Reading an antibody interface with lysozyme

A loop histidine, able both to pack against other side chains and to form hydrogen bonds, is the landmark of this site on a lysozyme from Pseudomonadota. The site takes in its loop and parts of the neighbouring helices, and the binder is an antibody Fv. All structures and changes in binding described here come from computation, not from laboratory measurement.

Target sequence: MAERSVLRNIHINLTRNQFSALVSFTFNVGGAALQRSTLRMKINNHEHSRVSSEFMRWIYGGGHKLPGLIRRRHAEALLYSQDG

Starting design: VH: DVQLQESGPSLVKPSQTLSLTCSVTGDSGVTYTYSWIRKFPGNRLEYMGFVRGSFYEGYNPSLKSRISITRDTSKNQYYLDLNSVTTEDTATYYCANNSGEYWGQGTLVTVSA VL: DIVLTQSPATLSVTPGNSVSLSCRASQSVGNDLHWYQQKSHESPRLLIKYVSNSVSGIPSRFSGSGSGTDFTLSINSVETEDFGMYFCQQTFSEPWTFGGGTKLEIK

Numbering runs sequentially along each chain, not by an antibody scheme. Binder residues are marked VH or VL, and unmarked residues belong to the target. Each candidate is made from, and compared with, the parent sequence, meaning the best design so far.

1. VH Arg52, in CDR-H2, rests against the target's Leu7 and hydrogen-bonds to the backbone of Ile10 and Ile12. Is VH R52Y favourable or unfavourable for predicted binding? Result: Unfavourable, so the parent sequence stays. The candidate cannot be placed reliably on the target. Tyrosine probably cannot replace a long, flexible side chain that donates hydrogen bonds to backbone carbonyls.

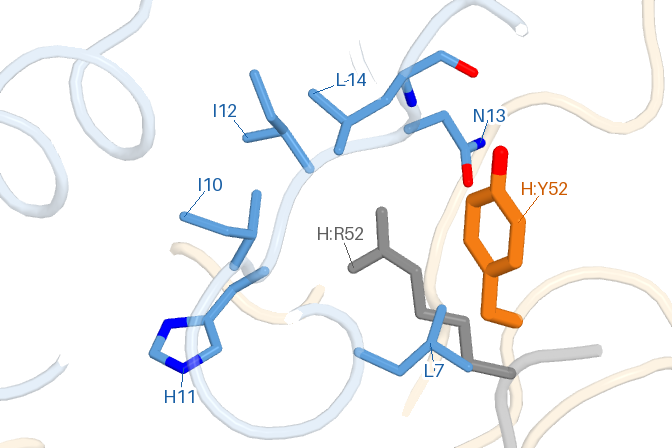
VH R52Y is overlaid on the parent's pose near Leu7, Ile10 and Ile12, with the old side chain gray, the new one orange and target residues blue. Only one of the repeated predictions is pictured each time, with dashes for its possible hydrogen bonds; the discussion ignores those that don't recur across predictions.

2. VL Ser93, in CDR-L3, only grazes Gln35. Does VL S93G give better predicted affinity than the parent sequence has? Result: No, poorer affinity, and the mutation is dropped. No dependable pose emerges, and so faint a contact does not explain the loss. Glycine may make the loop too flexible.

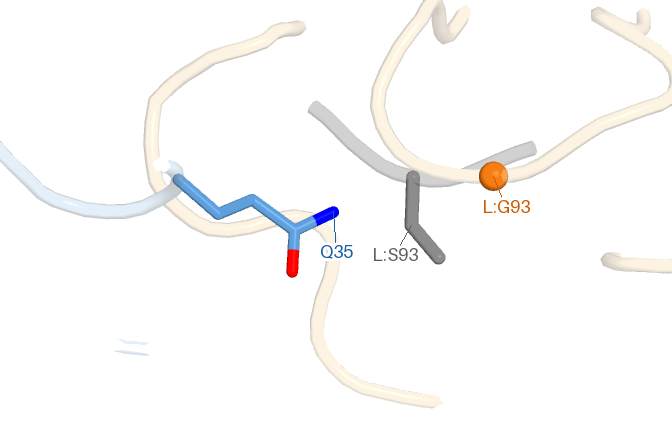
VL S93G is shown beside the target's Gln35.

3. VL Lys49, a framework residue, lies against Asn45 and hydrogen-bonds to it. What does VL K49Q do to binding? Result: It greatly weakens predicted binding and is discarded. The new contacts are uncertain. Glutamine can also form hydrogen bonds, so lysine's reach or positive charge may be what matters.

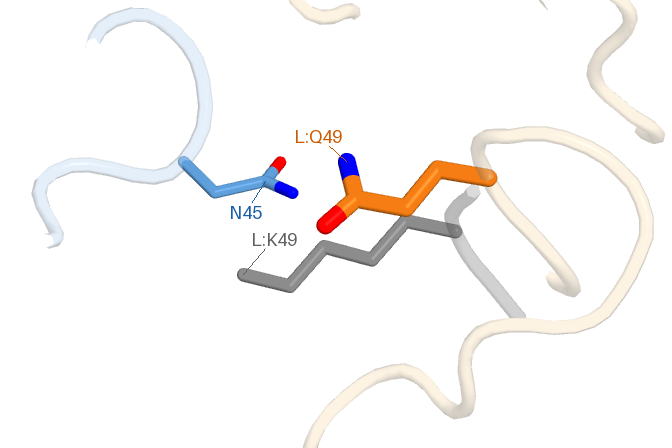
VL K49Q is shown with the target's Asn45.

4. VL Trp96, in CDR-L3, packs against His11, the loop histidine. VL W96R: keep or toss? Result: Toss; predicted binding worsens sharply. The model finds no convincing arrangement of the complex. A flexible, charged arginine is probably a poor substitute for a broad aromatic surface beside the histidine.

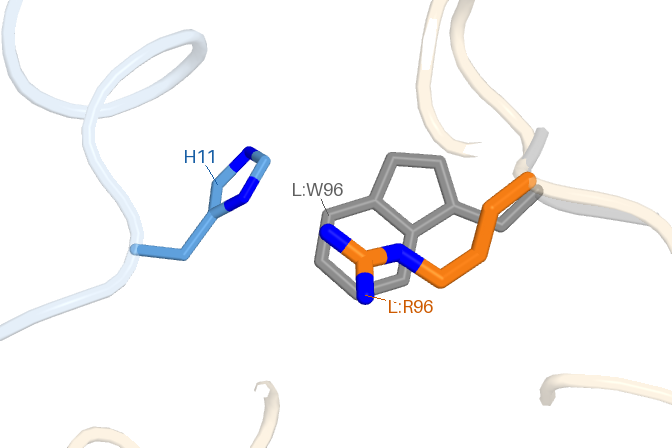
VL W96R is overlaid on the parent's pose next to His11.

5. VL Asn31, in CDR-L1, brushes Met41, while VL Asn53, in CDR-L2, brushes Asn45. Is binding preserved with VL N31I and VL N53T together? Result: No, predicted binding is reduced, and neither is kept. The pose is unresolved, the old contacts explain little, and either β-branched replacement could be responsible.

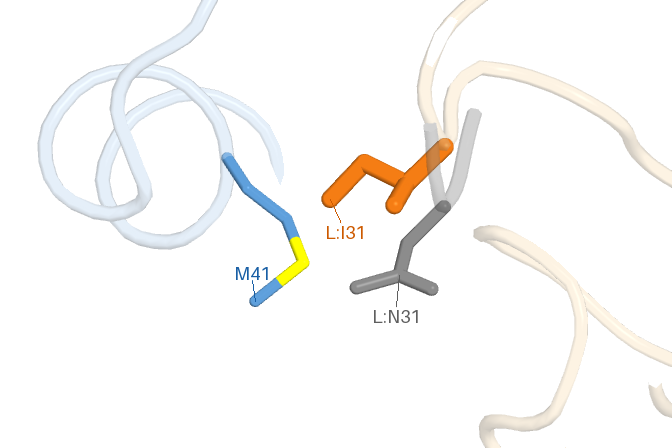
VL N31I is shown near the target's Met41.

6. VH Asn98, in CDR-H3, makes only marginal contact with His11. Is VH N98G favourable or unfavourable for binding? Result: Strongly favourable in the prediction, and this candidate becomes the parent sequence. The glycine still hardly meets His11, but the pose shifts. VH Asp27 now packs and hydrogen-bonds with Asn13, which also bonds to the backbone of VH Ser28. Hydrogen bonds disappear from VH Thr33 to the His11 backbone, VH Arg52 to the Ile10 backbone and VL Lys49 to Asn45. Removing the side chain may let the antibody settle with CDR-H1 closer to Asn13.

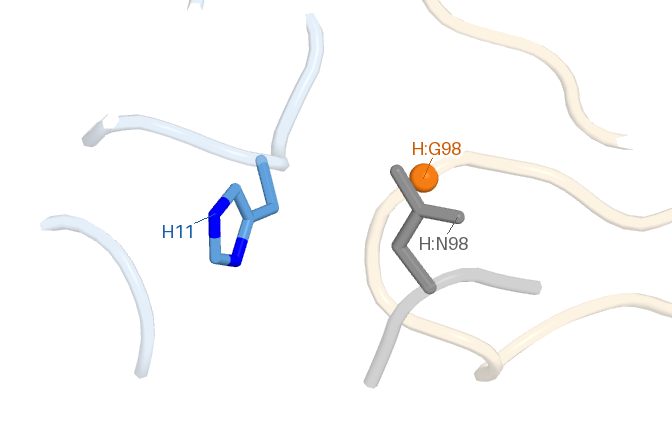
VH N98G is shown beside the target's His11.

7. VH Tyr56, in CDR-H2, now lies against Arg4 and Leu7. Does VH Y56W give better predicted affinity than the parent sequence has? Result: Yes, better affinity, and the mutation is carried forward. Tryptophan keeps those contacts and adds Arg8, so its larger ring probably covers this helix more fully. Elsewhere, the VL Phe92 backbone bonds to Gln35, although VL Asn53 leaves Asn45 and VH Arg52 comes close to the similarly charged Arg8.

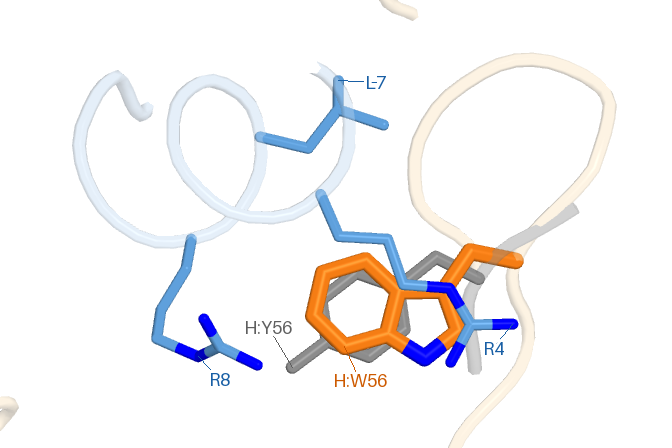
VH Y56W is shown with Arg4, Leu7 and Arg8.

8. VH Val30, in CDR-H1, touches Arg16 and Phe19 while its backbone bonds to Asn13 and Leu14. VH Arg52 rests on Leu7, near Arg8. What do VH V30I and VH R52K together do to binding? Result: They greatly weaken predicted binding, and both are dropped. Isoleucine retains valine's contacts, while lysine touches Leu7 and bonds to the backbone of Leu7 and Ile10. However, VH Ser99 loses its packing against His11, and hydrogen bonds from VL Lys49 to Asn44 and VL Phe92 to Gln35 vanish. These wider losses may be the cause, but neither mutation can be blamed alone.

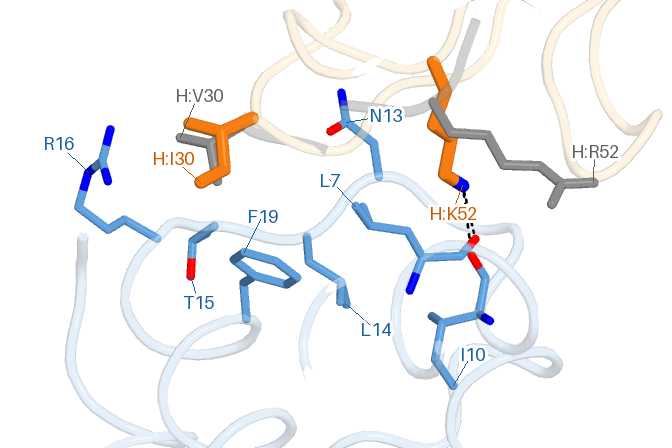
VH V30I and VH R52K are shown with Leu7, Ile10, Asn13, Leu14, Arg16 and Phe19.

9. VL Tyr50, in CDR-L2, sits against Arg40, Met41 and Asn44 and hydrogen-bonds to Asn44. VL Y50A: keep or toss? Result: Toss; modelled binding is far worse. No trustworthy pose remains. Alanine's methyl group is presumably too small to cover this helical patch, and it cannot supply the hydrogen bond.

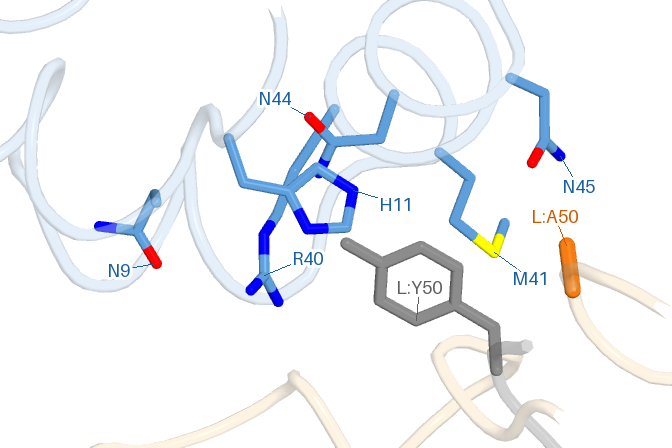
VL Y50A is shown with Arg40, Met41, Asn44 and nearby target residues.

10. VH Gly29, in CDR-H1, skims Asn13 and Leu14. Is binding preserved in the VH G29D candidate? Result: No, predicted binding is greatly reduced, so glycine stays. The aspartate's contacts cannot be established. A charged side chain may crowd the target loop or disturb a backbone shape that glycine adopts easily.

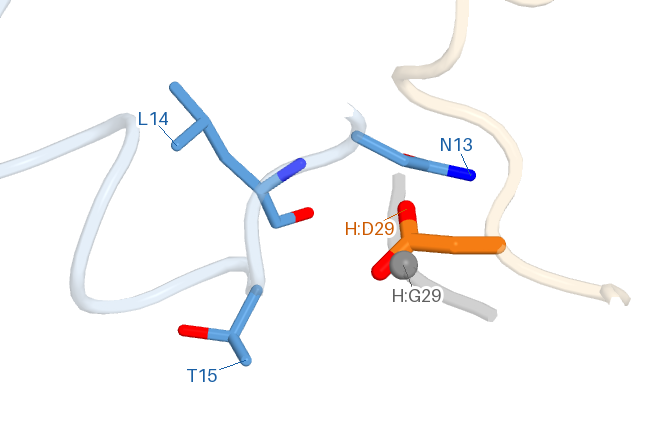
VH G29D is overlaid on the parent's pose beside Asn13, Leu14 and Thr15.

11. VH Gly53, in CDR-H2, lies just within reach of Leu7. Is VH G53R favourable or unfavourable for predicted binding? Result: Strongly unfavourable, and it is discarded. The new arginine finds no lasting partner on the target. VH Arg52 moves away from Arg8 and bonds to the Leu7 backbone, but VH Asp27 loses its packing with Asn13 and VL Lys49 its bond to the Asn44 backbone. The added bulk may unsettle the wider interface.

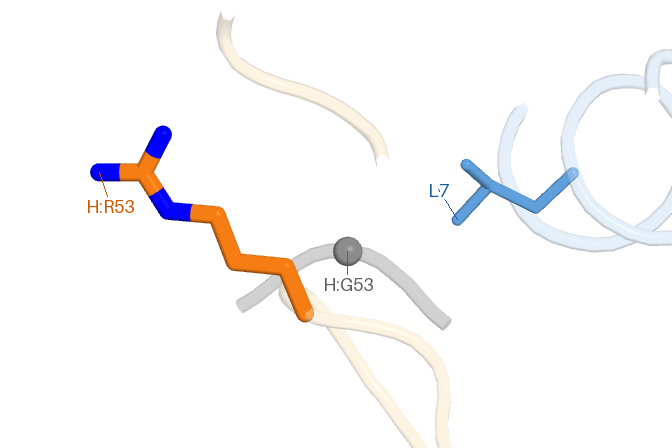
VH G53R is shown near the target's Leu7.

12. VH Ser99, in CDR-H3, packs against His11 and shares a backbone-to-backbone hydrogen bond with it. Does VH S99G give better predicted affinity than the parent sequence has? Result: No, much poorer affinity, so serine stays. The backbone bond survives, but the packing goes, as does that of VL Lys49 against Asn45. Even this small side chain appears to help seat the histidine.

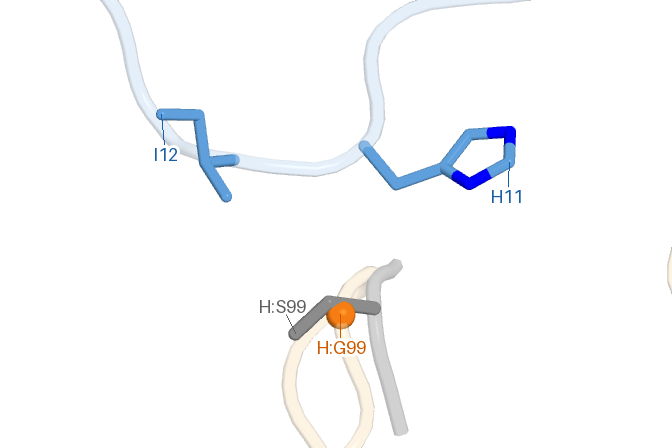
VH S99G is shown with His11 and Ile12.

13. VH Glu101, in CDR-H3, hydrogen-bonds to His46. What does VH E101N do to binding? Result: It weakens predicted binding and is not kept. Asparagine makes no consistent contact with the target, probably because it is too short to reach His46.

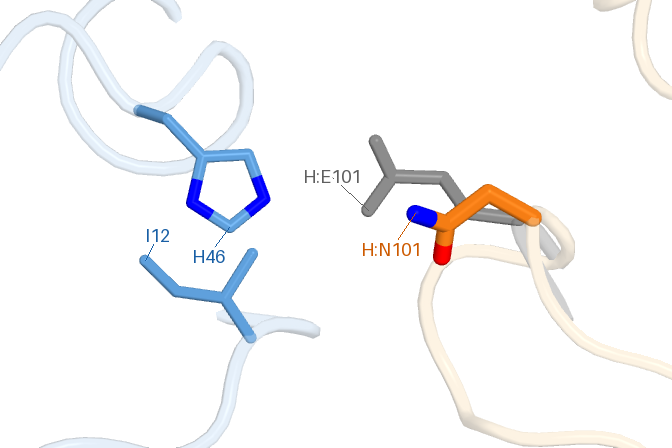
VH E101N is shown with Ile12 and His46.

14. VH Ser99 still holds His11 through both packing and a backbone bond. VH S99Y: keep or toss? Result: Toss; computed binding worsens greatly. Tyrosine touches His11 but loses the backbone bond. VH Arg52 gains bonds to the backbone of Leu7, Ile10 and Ile12, while VH Asp27, VH Ser28 and VH Val30 all lose interactions with Asn13. Taken with the glycine result, this suggests that the position needs a side chain, but one small enough to let the backbones meet.

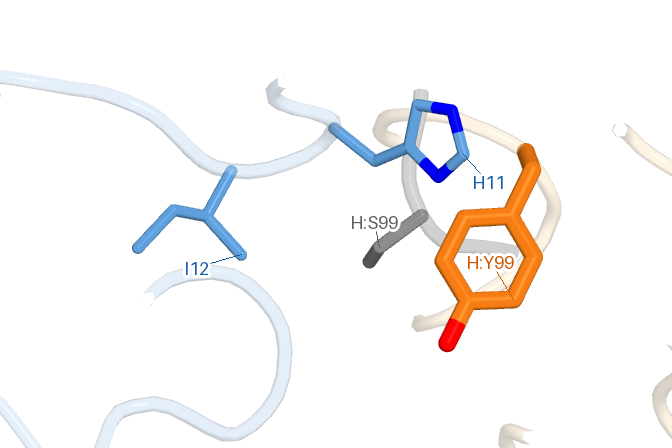
VH S99Y is shown beside His11 and Ile12.

15. VL Tyr50 still covers Arg40, Met41 and Asn44, bonding to the last. Is binding preserved in the VL Y50R candidate? Result: No, predicted binding falls steeply, so tyrosine stays. The pose is too uncertain to read. Arginine might be repelled by Arg40, but alanine also fares badly, so loss of the hydroxyl-bearing ring is the likelier shared cause.

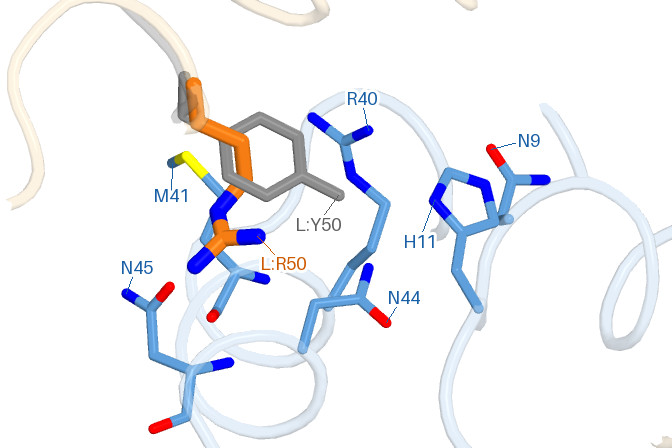
VL Y50R is overlaid on the parent's pose near Arg40, Met41 and Asn44.

16. VH Thr33, in CDR-H1, scarcely reaches Leu7, and VH Glu101 bonds to His46. Are VH T33F and VH E101H together favourable or unfavourable for predicted binding? Result: Favourable, and both enter the parent sequence. Phenylalanine packs against His11, while the new histidine lies against Asn45 and His46 and hydrogen-bonds to Asn45. VH Arg52 trades its Leu7 packing and its closeness to the Arg8 charge for bonds to the backbone of both. VL Lys49 gains packing with Asn44, and VH Phe55 leaves Leu7. The rings may fill space the old side chains leave open, though their separate contributions are unknown.

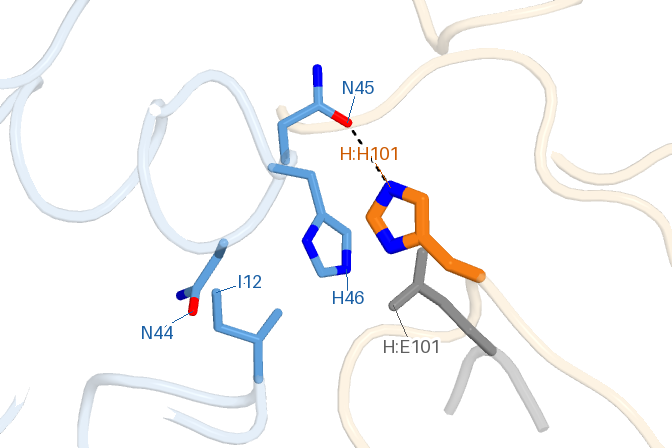
VH E101H is shown with Ile12, Asn44, Asn45 and His46.

17. VH Ser28, in CDR-H1, hydrogen-bonds through its backbone to Asn13. Does VH S28T give better predicted affinity than the parent sequence has? Result: No, about equal affinity, and the parent sequence stands. Threonine only grazes Asn13, and VH Val30 loses its contact with Phe19. These particular contacts appear dispensable while the rest of the loop holds.

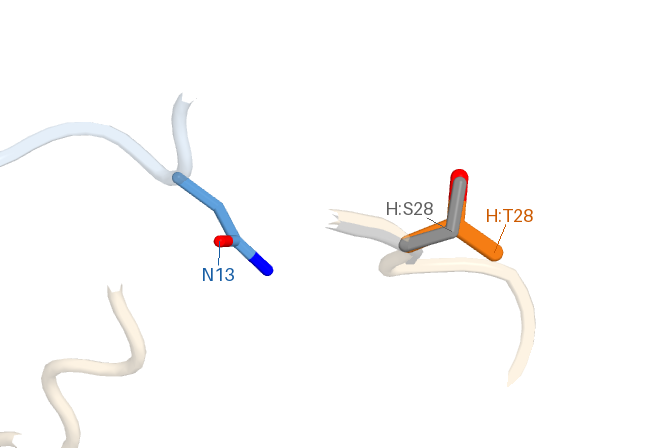
VH S28T is shown next to the target's Asn13.

The best design overall is candidate 16, which carries VH T33F, VH Y56W, VH N98G and VH E101H with an unchanged VL. It is predicted to bind far better than the starting design, and its interface is modelled with confidence.

Final design: VH: DVQLQESGPSLVKPSQTLSLTCSVTGDSGVTYFYSWIRKFPGNRLEYMGFVRGSFWEGYNPSLKSRISITRDTSKNQYYLDLNSVTTEDTATYYCANGSGHYWGQGTLVTVSA VL: DIVLTQSPATLSVTPGNSVSLSCRASQSVGNDLHWYQQKSHESPRLLIKYVSNSVSGIPSRFSGSGSGTDFTLSINSVETEDFGMYFCQQTFSEPWTFGGGTKLEIK

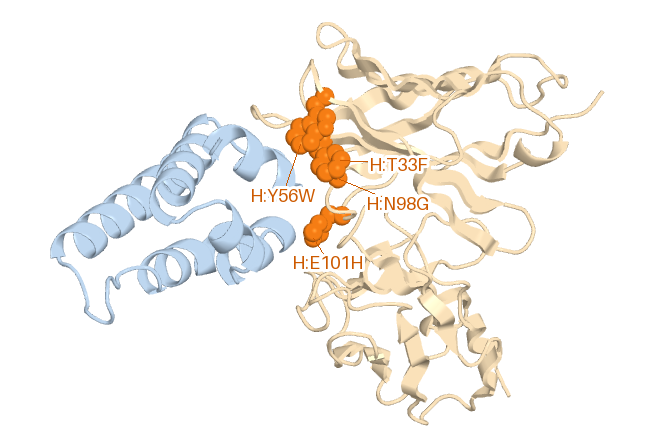
The whole final complex is shown with the target pale blue, the binder pale orange and the side chains that differ from the start as orange spheres.

Against this target, the predictions favour a close fit along the loop from His11 to Leu14. His11 is met by aromatic rings at VL Trp96 and VH Phe33, and by a small serine at VH 99 that allows backbone pairing. Asn13 is held by VH Asp27 and the CDR-H1 backbone, including VH Val30, VH Thr31 and VH Tyr32. Glycine is preferred to the alternatives tried at VH 29, VH 53 and VH 98, probably for the room or backbone freedom it gives.

On either side, the predictions favour rings supported by polar partners. Leu7 and Arg8 take a tryptophan at VH 56, with VH Arg52 bonding to their backbone. The stretch from Arg40 to His46 takes VL Tyr50, the long VL Lys49, a salt bridge from VL Asp32 and a side chain at VH 101 that reaches His46. Histidine serves there, although its benefit is seen only together with VH T33F.

The predictions argue against replacing the VL contact aromatics with arginine or stripping VL Tyr50 to alanine, adding bulk where the loops approach the target closely, and reducing VH Ser99 or VL Ser93 to glycine. They also favour judging a mutation across the whole interface, since new hydrogen bonds in one place can come with costly losses elsewhere.